The target was a DUF305 domain-containing protein from Alphaproteobacteria.

Target sequence: MRARITVLIATAFGIGLGSLSPALSEQQHQHQHHQPEPAGKSEEAKAFSGSMKAAMEKMHAGMMSVPESGNPDRDFLAQMIPHHQGAVDMAKAVLVSTKDQQIRNLAQSIITEQTYEIQLMHAMLDQSGNQPAATPETVK

Starting binder sequence: MTDEEKEEHRQMRRRHYENLIREAERDGEHELAREFRAALDEADRTGTVEAIFAAGRYVHRVLARQLERSRAAR

The two are predicted to dock like this:
Amino acid sequence: MRARITVLIATAFGIGLGSLSPALSEQQHQHQHHQPEPAGKSEEAKAFSGSMKAAMEKMHAGMMSVPESGNPDRDFLAQMIPHHQGAVDMAKAVLVSTKDQQIRNLAQSIITEQTYEIQLMHAMLDQSGNQPAATPETVK
Amino acid sequence: MTDEEKEEHRQMRRRHYENLIREAERDGEHELAREFRAALDEADRTGTVEAIFAAGRYVHRVLARQLERSRAAR
Repeated sequence: MRARITVLIATAFGIGLGSLSPALSEQQHQHQHHQPEPAGKSEEAKAFSGSMKAAMEKMHAGMMSVPESGNPDRDFLAQMIPHHQGAVDMAKAVLVSTKDQQIRNLAQSIITEQTYEIQLMHAMLDQSGNQPAATPETVK
Repeated sequence: MTDEEKEEHRQMRRRHYENLIREAERDGEHELAREFRAALDEADRTGTVEAIFAAGRYVHRVLARQLERSRAAR
């Protein structure tokens, strides 16, 4: 492999050479690792990022709307419902684009399992003899 | 939850777990696939929390086996 000889010549001469990025050659490899497919060029990556952001915003809004009831068990359930919904929404977002079967299987498993847990948490809130007054997320 | 929402979830669970069972069968995990199908059928038959979670634990076993095979295949 010749590259060592080329590199030696480059170091003697081209530290600054064309490579206005010679040490950056390795950073270029790192940059390529970081971004082998420039995210700015992929409409699919942009759509995924937007879906993730929307899921996080919805999750945050749902959690912020939960008033403290003074009962930690009820507050836990009321907070975990929108938190789980956020995970489900994010899993749905990756299912739009992923071609990796292991990721598909994991994302679909998250949806299946956490949707059921959301149902259980609603049922636990209802069985405590109480619909949380004014908690929009637990009503919905 | 409405009865309709419960049934929609059951159908979603069935579709996904059957897909994983078929993948396990394809991969030669025949005993795991039989156990998983039995647990899924019990969950659908009873609808109990315990049976549904028992079926869900097979999901993780299948995913773990798939990851192990992926690493072995390089």

All structures and outcomes described here come from computational prediction, and none was measured in an assay.

## Variant 1: S70->L

S70, in binder helix 3, made only marginal contact with target Q102. The predicted consequence of S70->L for complex formation was a loss, and the starting design was kept. The leucine did pack against Q102, but a larger, nonpolar side chain may be a poor partner for this polar amide.

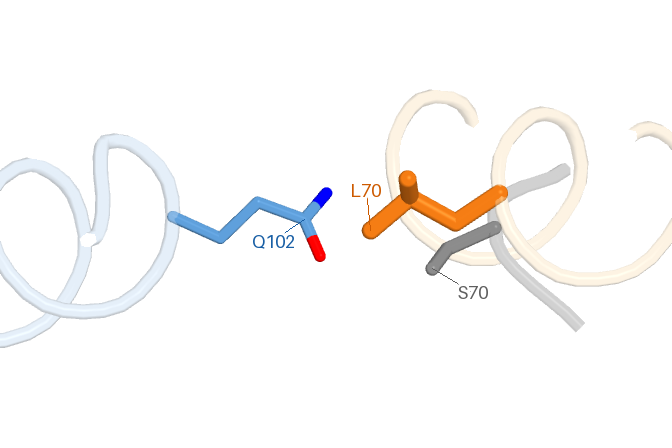
S70->L beside target Q102, with the old side chain in gray, the new one in orange and target residues in blue. Each close-up shows one of several predicted models, with close polar atoms joined by dashes; the text counts only contacts that most of the models share.

## Variant 2: H9->N + L63->F

In binder helix 1, H9 hydrogen-bonded to the backbone of target T112 and packed against T115, Y116 and Q119. In helix 3, L63 lay against target N105 and L106. H9->N + L63->F improved predicted binding, and this variant became the best design so far.

N9 only grazed target T115 and Q119, whereas F63 kept the leucine's contacts and also reached S109. Binder K6 gained packing on target Q119, and binder Q66 lost its hydrogen bond to N105. The larger ring may have covered the target helix more fully, but neither mutation can be credited alone.

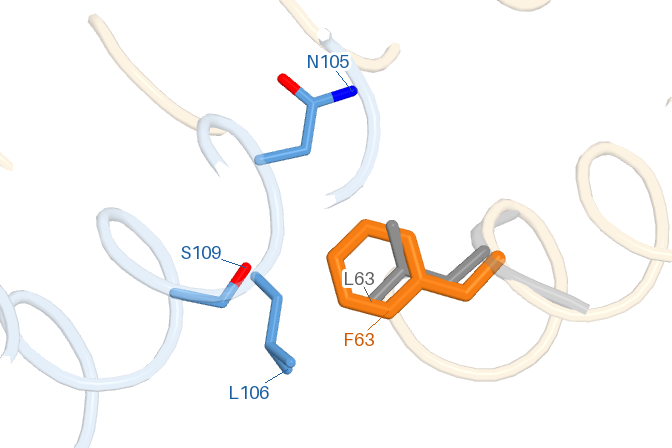
L63->F with target N105, L106 and S109, the old binder superimposed on the new pose.

## Variant 3: S70->V

In the best design so far, binder S70 formed a hydrogen bond with target Q102. In the S70->V variant, the binder's predicted hold on the target was much weaker. Valine made no stable contact, and binder M1 lost its packing on target H122, although binder N9 settled against T115. As with leucine, a nonpolar replacement seemed unsuitable here, and valine's branched side chain is also less favorable in a helix.

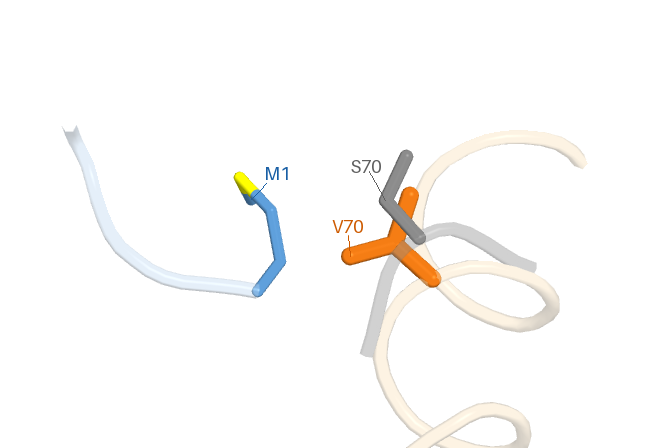
S70->V with target M1, the old binder superimposed on the new pose.

## Variant 4: L67->V

L67, in binder helix 3, brushed target Q102. Relative to the best design so far, L67->V did not appreciably alter the predicted association, and it was not adopted. The shorter valine had no lasting contact with the target, which suggests that the leucine's contact had contributed little.

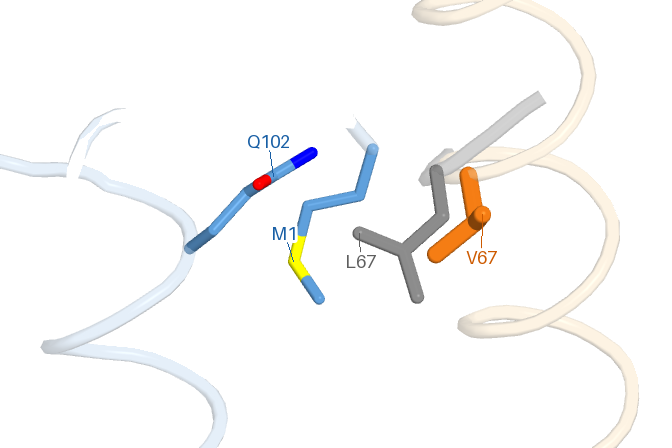
L67->V with target M1 and Q102.

## Variant 5: E50->K

E50, in binder helix 3, had no persistent contact with the target. For complex formation, E50->K brought a predicted loss, and the glutamate was retained. The lysine made no stable contact either, so the contacts did not explain the result. Reversing the charge may have had a longer-range electrostatic effect.

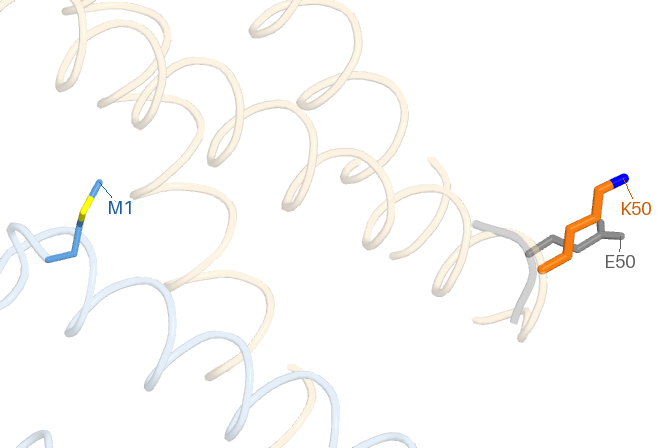
E50->K with target M1.

## Variant 6: K6->N + G56->A

K6, in binder helix 1, packed against target Q119, and G56, in helix 3, lay at the edge of contact with target E113. K6->N + G56->A weakened predicted binding and was not carried forward. N6 scarcely reached Q119, A56 remained in marginal contact with E113, and the binder shifted on the target. Either the loss of lysine's reach or the added methyl group could have been responsible.

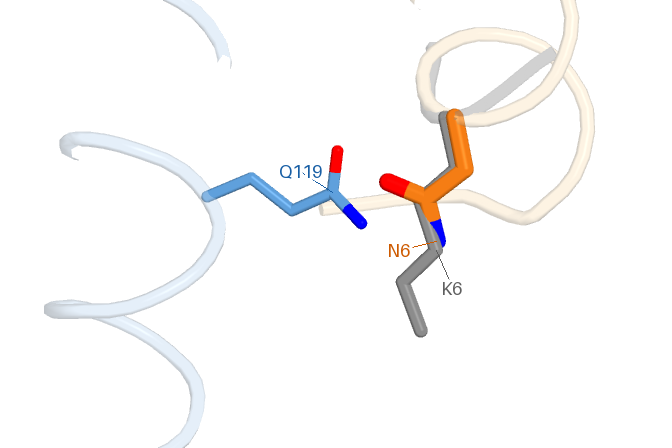
K6->N beside target Q119.

## Variant 7: E23->Y

E23, in binder helix 1, hydrogen-bonded to target Q101 and N105. The modelled hold of the E23->Y variant on the target was far weaker. Tyrosine packed against Q101 and hydrogen-bonded to it, but the bond to N105 disappeared, as did the packing of binder M1 on target H122. A carboxylate can accept hydrogen bonds from neighboring amides at once, an arrangement the bulky phenol apparently could not reproduce.

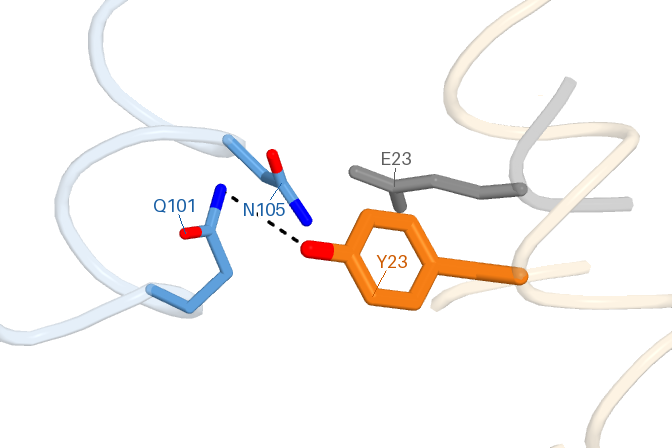
E23->Y with target Q101 and N105.

## Variant 8: Y17->N + E23->H

In binder helix 1, Y17 rested on target T112, while E23 linked target Q101 and N105 through hydrogen bonds. Compared with the best design so far, Y17->N + E23->H greatly weakened the computed association. The binder could no longer be placed reliably, so no new contacts could be assigned. Removal of the aromatic ring, the carboxylate or both may have caused the loss.

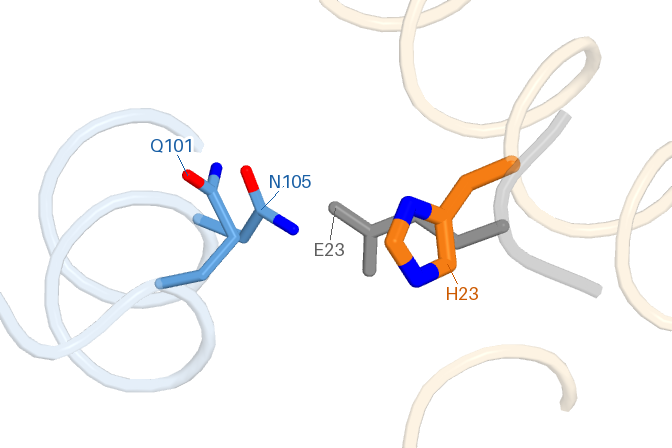
E23->H with target Q101 and N105.

## Variant 9: N9->R

Binder N9, in helix 1, made only light contact with target T115 and Q119. The predicted consequence of N9->R was a large loss in complex formation. No dependable binding arrangement emerged. Because the asparagine touched so little, the length or charge of arginine was a more likely cause than any lost contact.

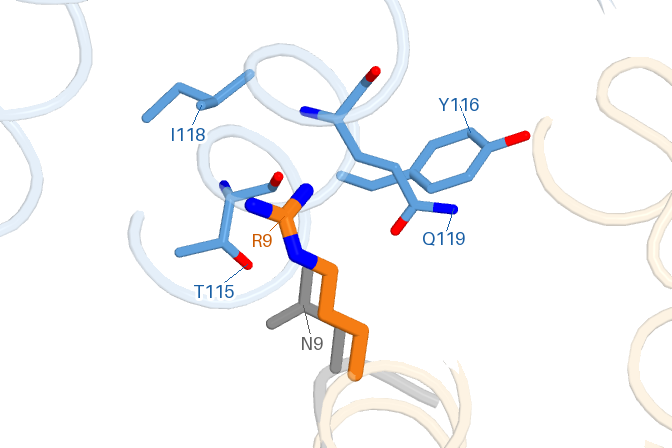
N9->R superimposed on the earlier design's pose, with target T115, Y116, I118 and Q119.

## Variant 10: R13->S

R13, in binder helix 1, packed against target T112. R13->S sharply weakened predicted binding. The binder's position on the target became uncertain. Arginine's long aliphatic stem can cover a threonine methyl group, and serine was probably too short to do so, although the lost charge may also have mattered.

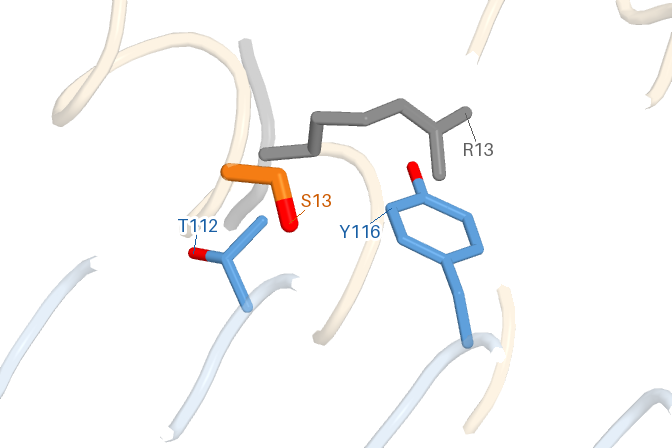
R13->S with target T112 and Y116.

## Variant 11: L20->V + V49->L

L20, in binder helix 1, lay against target N105, and V49, in helix 3, against target L120. In the L20->V + V49->L variant, the predicted hold on the target was much weaker.

V20 lost stable contact, while L49 packed against target Y116, Q119, L120 and E137, and the binder moved. Binder N9 gained packing and a backbone hydrogen bond with target Y116, and binder M12 exchanged target I111 for T112. Binder M1 and K6 lost their packing on H122 and Q119, respectively. Shortening one side chain while enlarging the other may have tilted the binder out of its fit, though their separate effects were unresolved.

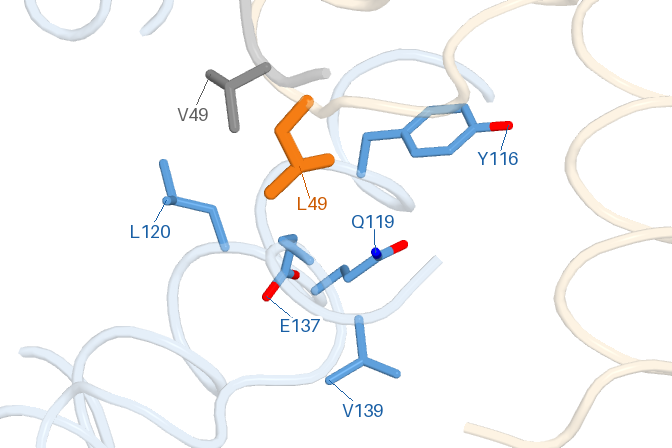
V49->L with target Y116, Q119, L120, E137 and V139.

## Variant 12: E23->K

Binder E23 accepted hydrogen bonds from target Q101 and N105. Relative to the best design so far, E23->K severely weakened the predicted association. The modelled complex was too uncertain for contacts to be read. Lysine reverses the charge and its ammonium group can only donate hydrogen bonds, so it probably could not replace the carboxylate.

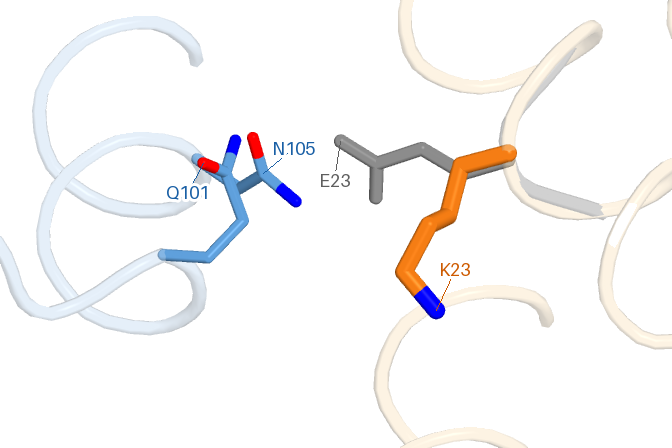
E23->K superimposed on the earlier design's pose, with target Q101 and N105.

## Variant 13: H16->Y

H16, in binder helix 1, packed against target N105, Q108 and S109 and hydrogen-bonded to both the side chain and backbone of S109. H16->Y led to a large predicted loss in complex formation. No reliable placement of the binder was found. The compact imidazole offers a hydrogen-bond donor and acceptor within its ring, whereas tyrosine carries its polar group farther out and was probably too large for this site.

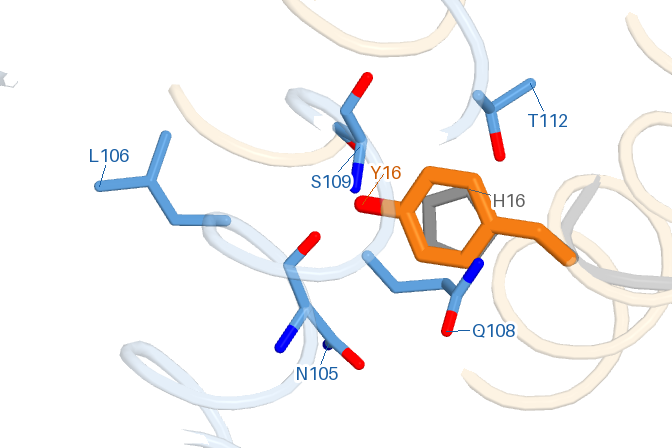
H16->Y superimposed on the earlier design's pose, with target N105, L106, Q108, S109 and T112.

## Variant 14: E23->D

The carboxylate of binder E23 was hydrogen-bonded to target Q101 and N105. E23->D weakened predicted binding, though less than the earlier replacements at this position, and the glutamate stayed. Aspartate formed no hydrogen bond to the target and only brushed N105. Since it kept the charge but was shorter by a methylene group, reach appeared to matter as well as charge.

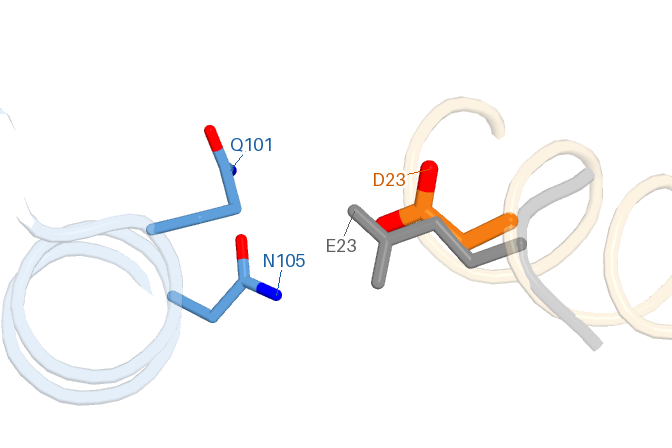
E23->D with target Q101 and N105.

## Variant 15: V59->A

V59, in binder helix 3, made glancing contact with target S109 and E113. The binder's predicted hold on the target was stronger with V59->A, and this variant became the best design so far, carrying H9->N and L63->F with it.

Alanine itself made no stable contact. However, binder H60 gained a hydrogen bond and packing with target E113, and binder F63 traded its contact with target S109 for one with Q102. The smaller, helix-favoring residue may have let helix 3 settle so that its neighbors engaged the target better.

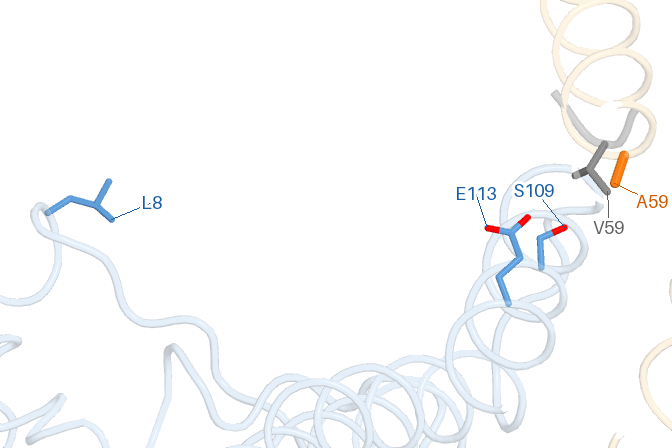
V59->A with target L8, S109 and E113.

## Variant 16: L20->Y

Binder L20, in helix 1, packed against target N105. Against the best design so far, L20->Y greatly weakened the computed association. The binder had no well-defined position on the target. The aromatic ring may have crowded the area around N105. Together with the earlier loss of contact by valine, this suggested that leucine was close to the preferred size.

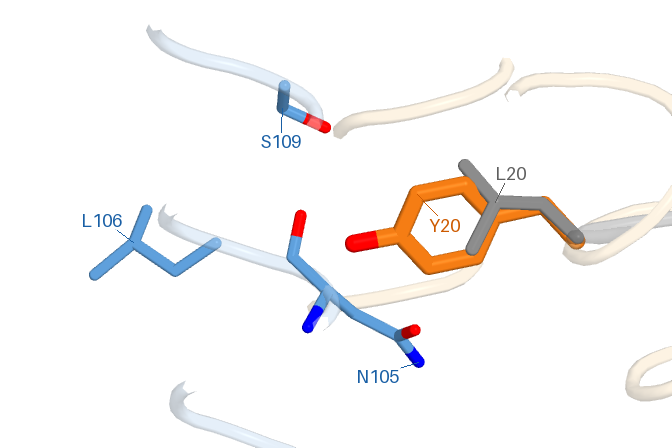
L20->Y superimposed on the earlier design's pose, with target N105, L106 and S109.

## Variant 17: F63->M

F63, in binder helix 3, lay against target Q102, N105 and L106. The predicted consequence of F63->M for complex formation was a gain, and the variant became the best design so far.

Methionine packed against target N105 and S109. Binder Q66 gained a backbone hydrogen bond with target Q102, while binder S70 lost its bond to that residue, which was evidently dispensable here. A flexible, unbranched side chain may have followed the target helix more closely than the rigid ring.

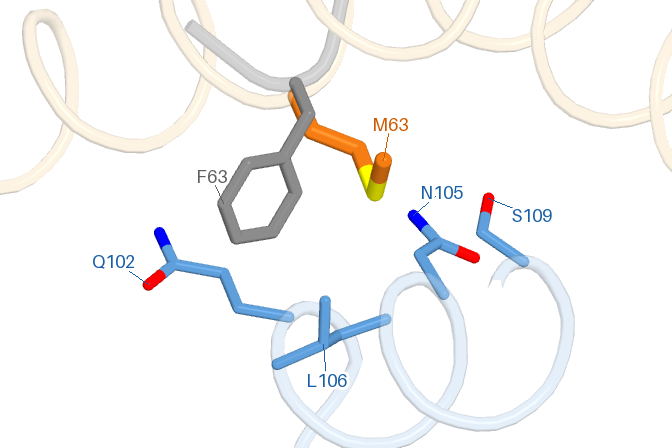
F63->M with target Q102, N105, L106 and S109.

## Variant 18: E23->K

In the design now carrying A59 and M63, binder E23 hydrogen-bonded to target Q101 and N105 and also packed against Q101. E23->K weakened predicted binding by a wide margin. Lysine made no lasting contact, and binder Q66 lost its backbone hydrogen bond with target Q102. The changes in helix 3 had apparently not relieved the dependence on a carboxylate at position 23.

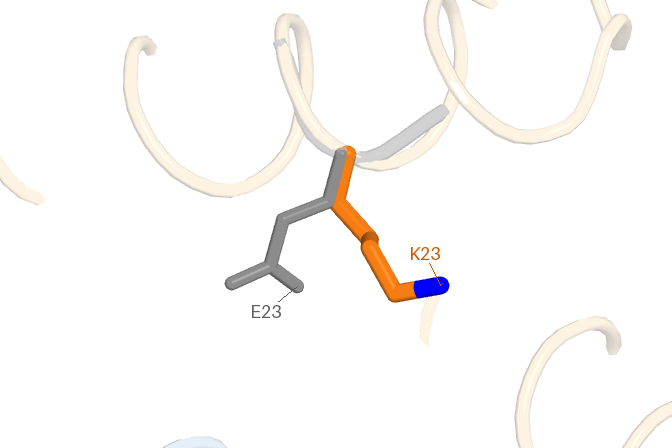
E23->K, the old binder superimposed on the new pose, with no target residue near enough to be drawn.

## Variant 19: N9->D

Binder N9, in helix 1, still only grazed target T115 and Q119. In the N9->D variant, the predicted hold on the target was far weaker. Aspartate made the same faint contacts, so these did not account for the loss. Because it closely resembles asparagine in shape, and arginine had also fared poorly, this position may disfavor charge of either sign.

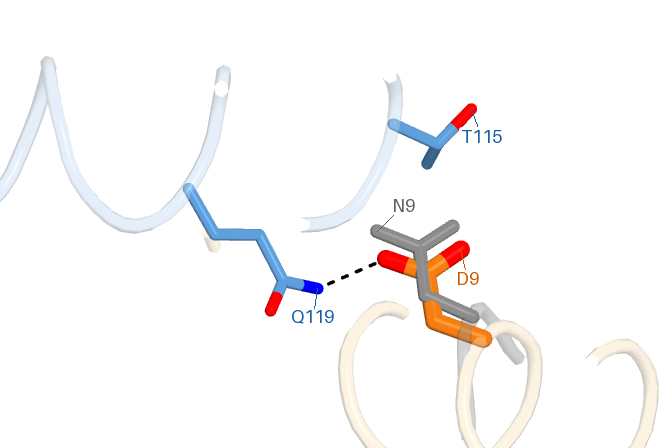
N9->D with target T115 and Q119.

## The final design

The best design overall was variant 17, which differed from the start by H9->N + V59->A + L63->M. It was predicted to bind far better than the starting design, and its interface was modelled with confidence.

Final binder sequence: MTDEEKEENRQMRRRHYENLIREAERDGEHELAREFRAALDEADRTGTVEAIFAAGRYAHRVMARQLERSRAAR

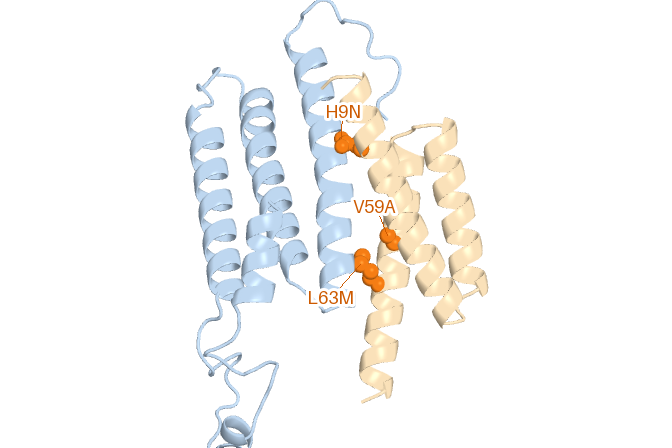
The final complex, with the target in pale blue, the binder in pale orange and side chains that differ from the start as orange spheres.

## What the predictions favored

Binder helices 1 and 3 lay along a largely polar, helical stretch of the target from Q101 to H122. In helix 1, the predictions favored a glutamate at position 23 to reach target Q101 and N105, a mid-sized aliphatic residue at 20 against N105, and a histidine at 16 to hydrogen-bond with S109. They also favored the long arginine at 13 over target T112, and neutral asparagine over charged residues at 9.

In helix 3, they favored a small alanine at 59, beside the H60 that bonded to target E113, and a flexible methionine at 63 against N105 and S109. Serine remained preferable to nonpolar residues at 70, while position 67 tolerated valine. Binder V49, I52 and F53 provided hydrophobic packing on target Y116 and L120, and binder M1, K6, M12, Y17 and Q66 completed the interface, but none of these was tested alone.

The predictions argued against tyrosine at binder positions 16, 20 and 23, shortening the side chains at 13 and 23, lysine at 23 or 50, and either charge at 9. They favored preserving the polar contacts of helix 1 while refining the fit of helix 3 with smaller or more flexible side chains.